# Substitutions in a minibinder against a Polaribacter TonB C-terminal domain-containing protein

Target, a TonB C-terminal domain-containing protein from Polaribacter: MIIDEVPVYPGCKGSKQDLKNCFSQGIQRLFIENFDSDLPNQLLLKEGKYRVFIGFKITASGDVVNVVVRAPHPKLKEEVKRVMNLSPKMIAGKVKGENVAVKYSIPFTILVEETKSQKKARRKKERMDKKTKTNLLIYYFHLLLGFHVSTYFFFFINYIFYHFV

Starting binder: MSLEEFRDEFTVEDIKDKDGNVIGKEYDATLPNLFGEPDYYVVEIEKANPEMSDEEVLEEAFETLNIAREEFDEEDEEERRRQ

Predicted structure:
Amino acid sequence: MIIDEVPVYPGCKGSKQDLKNCFSQGIQRLFIENFDSDLPNQLLLKEGKYRVFIGFKITASGDVVNVVVRAPHPKLKEEVKRVMNLSPKMIAGKVKGENVAVKYSIPFTILVEETKSQKKARRKKERMDKKTKTNLLIYYFHLLLGFHVSTYFFFFINYIFYHFV
Amino acid sequence: MSLEEFRDEFTVEDIKDKDGNVIGKEYDATLPNLFGEPDYYVVEIEKANPEMSDEEVLEEAFETLNIAREEFDEEDEEERRRQ
């Protein structure tokens, strides 16, 4: 660690390692308390893991400024920025007894859970996909059992099956 | 900067939980800004899963720094113009 005294999140105490852990917990708590947890669903984001990048500067006076965010959706980027700008004033980091600005870069993962509605839609699609497969097999069976199939028609059906299944 | 330059310039420390388990890595360095002035950079990578290798963590840290530096450099340049 090239910084002699790490920036301190309000209320944190202890060793350097304790202060680092408490800083991370402070940022996590800020997000838990302020981030709009309904936003990913309102944006119709698919369920899954989304990696978000946050950069910010803690000034020599302890202010959190210059918040930069890269996120997979512009509205998610805006919300993360909004929450980070709610950061309390910190105790600035120090190098050789002098307050210094520190530039942080922290990726994190947002887990978007499948909604009840999305789960229902997925199960319906799965049933339809299975039904389509079965219907194609039944159609092919009927062609073999019930119809004279010209060489041309037979090649056409095999062509469709080969390229579309 | 290149990945090898990142590896050489940044010092690395373990991020540990209460029980002493390594859950990530912290990288820090002093790098010059666009104006040649020293800036202090910290990149904190908490493993997305326990099976991430040290090399995967290093690569994510490098990517994270590059993304952030582009934005920091733009803000520093704009700030300098206002002076």

All structures and binding effects here come from computed models of the complex, not from measurement.

1. A29S/Y41F/E46K ranks far lower than the starting design and is dropped. Beforehand, binder Y41 rests against target K103, binder A29 grazes target I2, and binder E46 lies at the edge of target Q28 and R51. The candidate cannot be placed reliably on the target, so there are no new contacts to read, and no single substitution can be blamed.

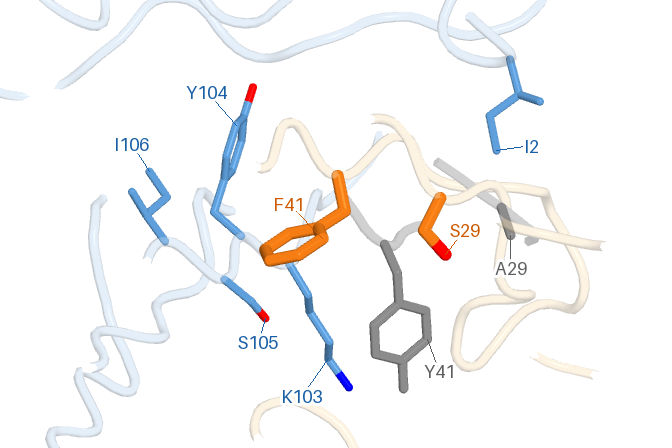
Y41F and A29S, laid onto the earlier pose near target I2 and K103 to I106, with old side chains gray, new ones orange and target residues blue. These views use one predicted model apiece and draw its polar contacts as dashes; the discussion ignores those that don't recur across predictions.

2. V43H is much less likely to bind, by the model, and is set aside. Binder V43 contacts target S105 from the third strand, between residues that form backbone hydrogen bonds with the target's strand. With histidine, no dependable binding mode emerges. A larger, more polar ring may disrupt this close strand pairing.

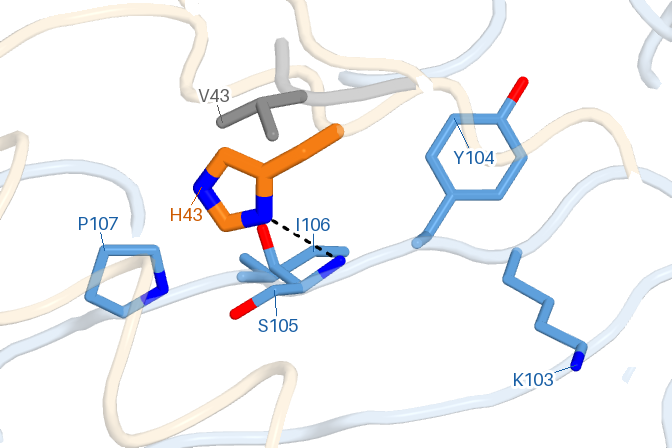
V43H beside target residues K103 to P107.

3. D28K is predicted to boost binding and becomes the best design so far. On the binder's second strand, aspartate lies against target M1 and hydrogen-bonds to the I2 backbone, whereas lysine only brushes target I2, I3 and V6. Elsewhere, binder D14 and K16 gain backbone hydrogen bonds to target Q17. The benefit may therefore come from better seating of the first strand.

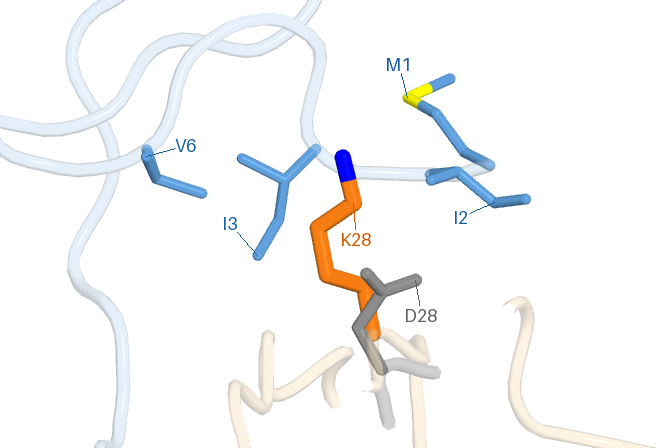
D28K with target M1, I2, I3 and V6.

4. D39E ranks higher and is carried forward with D28K. Both acids, on the binder's third strand, lie against target K103 and form a salt bridge with it. Binder K28 gains contact with target I3, and binder Y40 with target I2. Glutamate's extra methylene may preserve the charge pair while letting the sheet settle toward the target's N-terminus.

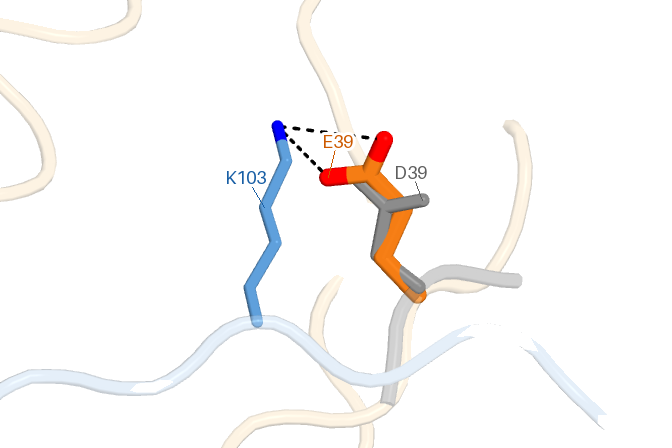
D39E next to target K103.

5. T30L leaves predicted binding about unchanged and is not kept. Threonine on the binder's second strand hydrogen-bonds to the target M1 backbone, while leucine lacks the hydroxyl and only skims target I2. Binder Y40 gains contact with target V102, but binder K28 and E63 lose theirs with target I2 and F53, respectively. The hydrogen bond appears dispensable.

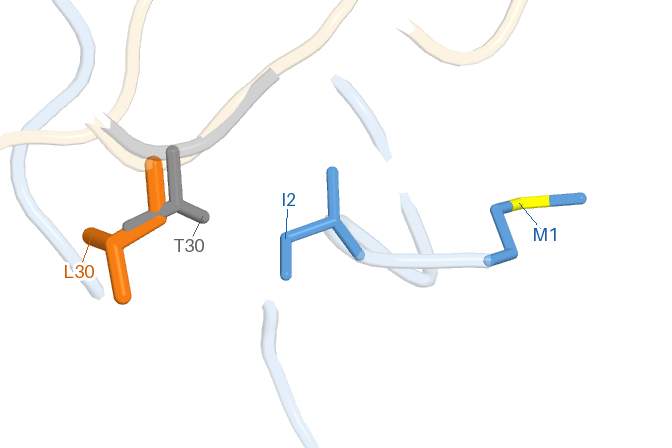
T30L near target M1 and I2.

6. E60R is predicted to destabilize the complex greatly and is discarded. Glutamate on the binder's second helix forms a salt bridge with target R51. Arginine finds no lasting partner, the binder shifts, and its T11 and Y40 lose contact with target I2. Replacing attraction to R51 with a like charge is the probable cause.

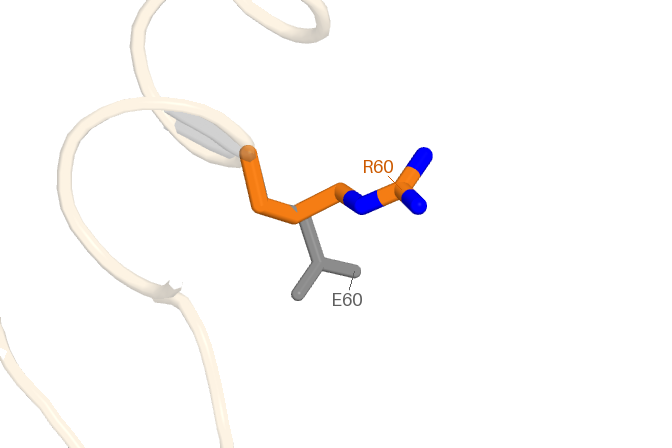
E60R, with the old binder laid onto the new pose and no target residue close enough to draw.

7. L65N ranks far below the best design so far, which stays in place. Leucine on the binder's second helix has only marginal contact with target S105, yet the asparagine candidate has no reliable docked position. That contact hardly explains the loss. Leucine may instead support the binder's own hydrophobic core, a role poorly suited to a polar amide.

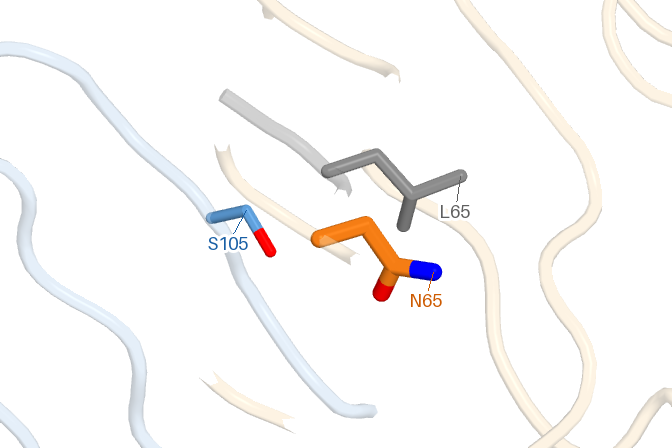
L65N, laid onto the earlier pose beside target S105.

8. D17Q is about as likely to bind, by the model, and is not adopted. Either side chain in this binder loop only grazes target N21. A new salt bridge between binder K18 and target D18 brings no clear advantage.

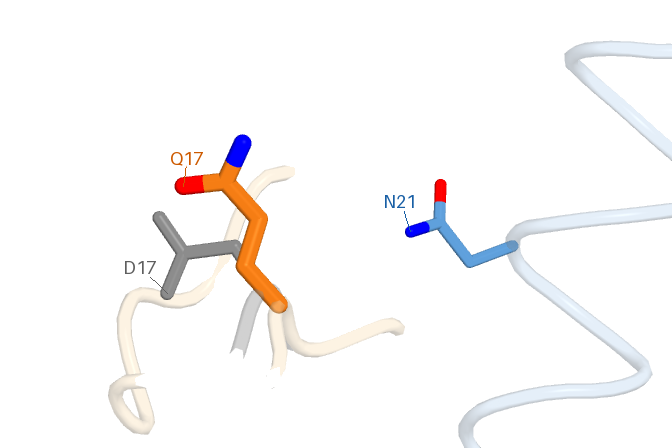
D17Q near target N21.

9. With E75D, the ranking holds about level, and glutamate stays. Both acids rest against target V68 from the binder's second helix, so the shorter one seems sufficient. Binder I15 and E60 gain contacts with target N21 and P107, respectively, while binder K28 loses its contact with target I2.

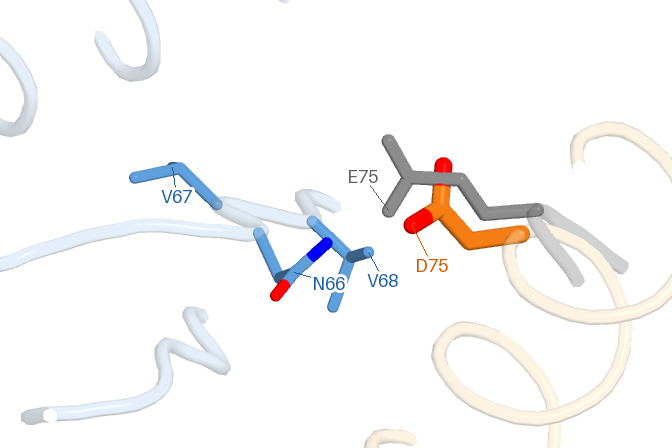
E75D alongside target N66, V67 and V68.

10. E46I is predicted to diminish binding sharply and is rejected. Glutamate on the binder's third strand hydrogen-bonds to target Q28. Isoleucine's side chain cannot do so, and the model finds no convincing placement for the candidate. Together with candidate 1, which includes E46K, this suggests that the acid matters here, although only E46I tests the position alone.

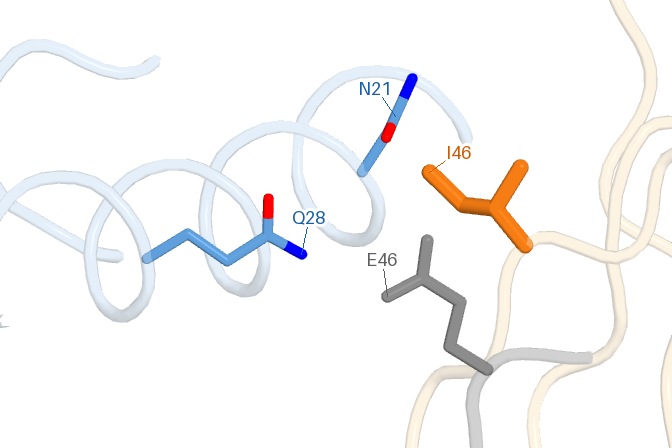
E46I, laid onto the earlier pose near target N21 and Q28.

11. I23Q makes little difference to predicted stability and is left behind. Isoleucine on the binder's second strand just reaches target N21, and glutamine makes no persistent target contact. Binder E60 gains contact with target P107. Position 23 seems peripheral to the interface.

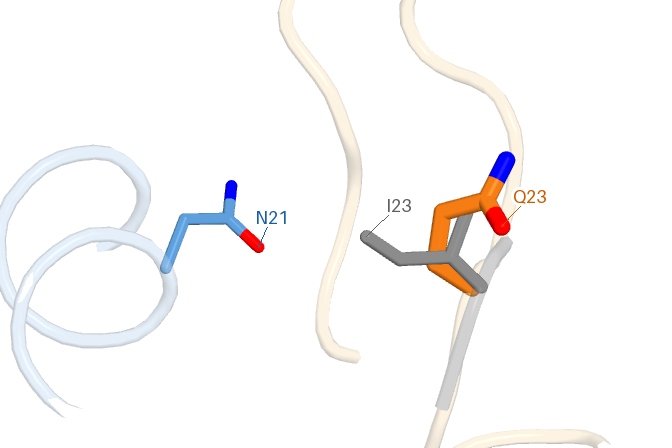
I23Q with target N21.

12. D17N ranks about even with the best design so far and does not replace it. Asparagine, like aspartate, only brushes target N21, while binder E71 gains contact with target V69. Since both amides are tolerated, this loop position apparently does not need its negative charge.

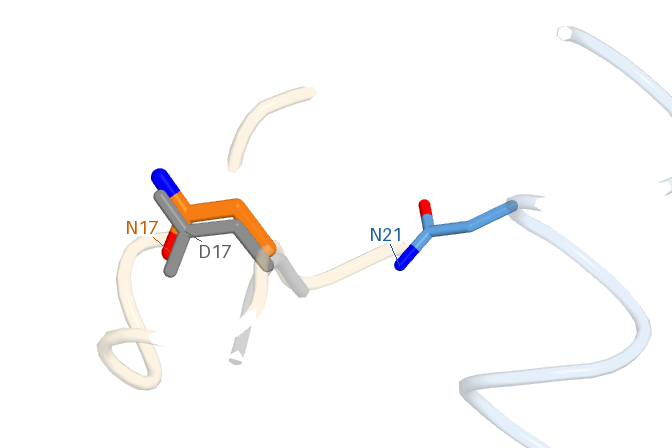
D17N beside target N21.

13. E71V makes binding far less likely, by the model, so glutamate is retained. On the binder's second helix, E71 lies against target V68 and forms a salt bridge with target R70. Valine keeps the V68 contact but loses the bridge, and binder K28 and Y40 also lose their packing against target I2. Nonpolar contact alone seems a poor substitute for the charge pair.

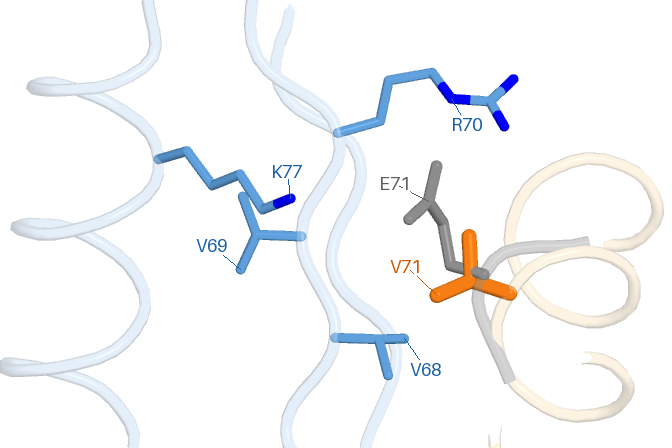
E71V among target V68, V69, R70 and K77.

14. E26Q/A29G/Y41V is predicted to stabilize the complex, and all three substitutions join the best design so far. Binder Q26 still lies against target K20, without the salt bridge. Binder G29 lightly touches target M1 as well as I2, and V41 only skims target V102 and K103, where tyrosine rested against K103. Elsewhere, binder D14 gains a backbone hydrogen bond to target K20, and binder I15 and Y40 gain contacts with target N21 and M1, respectively. Binder K28 no longer sits close to the like charge of target K20, though binder E63 loses contact with target F53. The sheet may fit better overall, but the credit cannot be assigned to any one substitution.

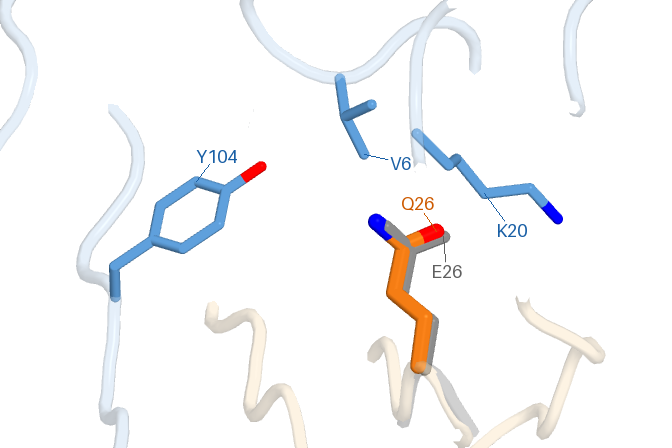
E26Q with target V6, K20 and Y104.

15. E9I/Q26E/G29A ranks far lower and is dropped. Binder E26 regains its salt bridge with target K20, A29 loses glycine's light contacts, and position 9 in the first helix has no lasting target contact either way. The binder shifts, bringing its K28 near target K20 again. Binder D14 loses its backbone hydrogen bonds to target Q17 and K20, and binder T11 loses contact with target I2. The restored bridge evidently does not compensate. Both the reversions and E9I could contribute to the loss.

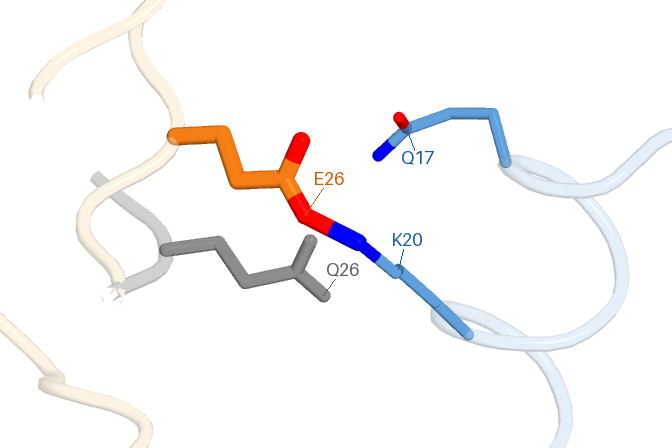
Q26E near target Q17 and K20, with the old binder laid onto the new pose.

16. G29R/E44M/F72N is predicted to diminish binding greatly and is not kept. On the binder's second helix, F72 nestles against target G55, F56, V68 and K103, whereas asparagine holds none of these contacts. Binder M44 keeps the backbone pairing with target S105, but trades glutamate's hydrogen bond to target S24 and contact with Y104 for packing against F23 and S24. Binder R29 only grazes target I2. The binder moves, and despite some new contacts, its E60 loses the bridge to target R51 and its Y40 leaves target M1 and V102. Losing the aromatic ring is a plausible cause, but it is not tested alone.

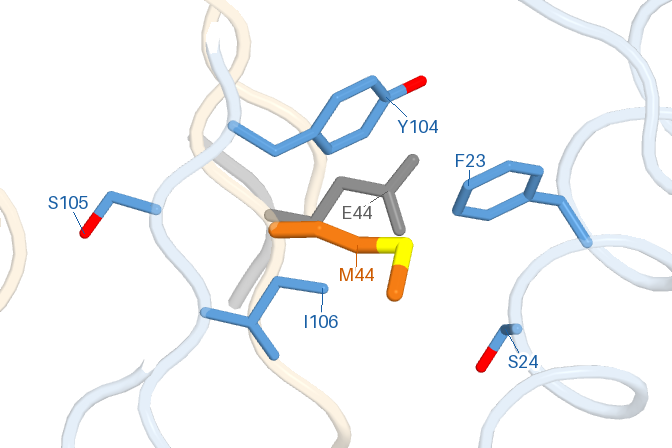
E44M with target F23, S24, Y104, S105 and I106.

17. T11L/I23T/Y40F ranks about the same, leaving the best design so far unchanged. Binder F40 keeps tyrosine's contacts with target M1, I2, I3, V95, V100 and V102, along with the backbone pairing to K103. Binder L11 touches target I2 more lightly than threonine does, and position 23 remains at the fringe of target N21. The ring at position 40 appears to matter more than its hydroxyl, although the substitutions could offset one another.

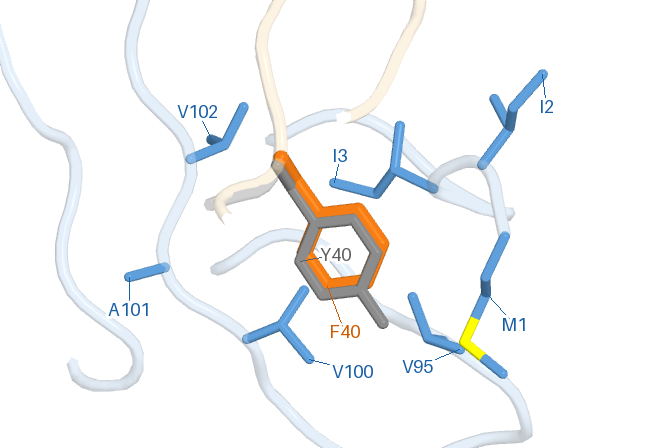
Y40F among target M1, I2, I3, V95, V100 and V102.

The best design overall is candidate 14, which carries E26Q/D28K/A29G/D39E/Y41V and ranks far higher than the start.

Final binder: MSLEEFRDEFTVEDIKDKDGNVIGKQYKGTLPNLFGEPEYVVVEIEKANPEMSDEEVLEEAFETLNIAREEFDEEDEEERRRQ

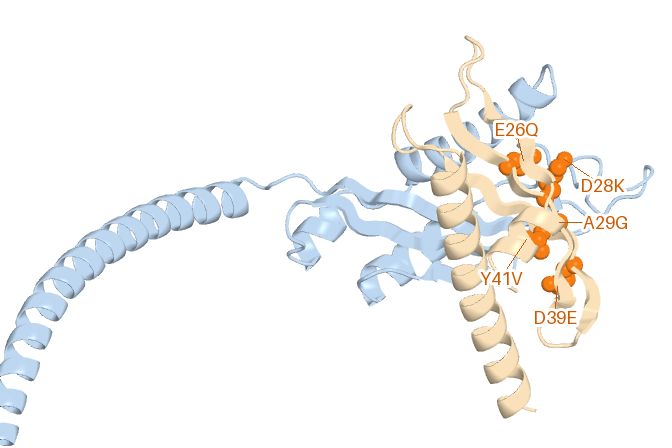
The whole final complex, with the target pale blue, the binder pale orange and side chains that differ from the start as orange spheres.

The predictions favor a binder whose third strand pairs with target K103 and S105 through the backbone at positions 40, 42 and 44. Along that strand, they favor glutamate at 39 for target K103, compact valine at 43, and glutamate at 46 for target Q28. An aromatic ring at 40 covers the hydrophobic patch formed by the target's N-terminus, V95, V100 and V102. Binder K28, and Q26, G29 and V41 as a set, are also favored, apparently because they help seat the first strand against target Q17 and K20.

On the binder's second helix, the models favor acids facing the target's arginines, with E60 toward R51 and E71 toward R70. The best design also keeps L65, which may support the fold, and F72 against target G55, F56 and V68. Binder positions 17, 23, 30 and 75 tolerate the substitutions tried. The predictions argue against reversing the charge at 60, replacing the acids at 46 or 71 with branched nonpolar residues, and placing histidine at 43 or asparagine at 65. With less certainty, they also argue against removing the ring at 72.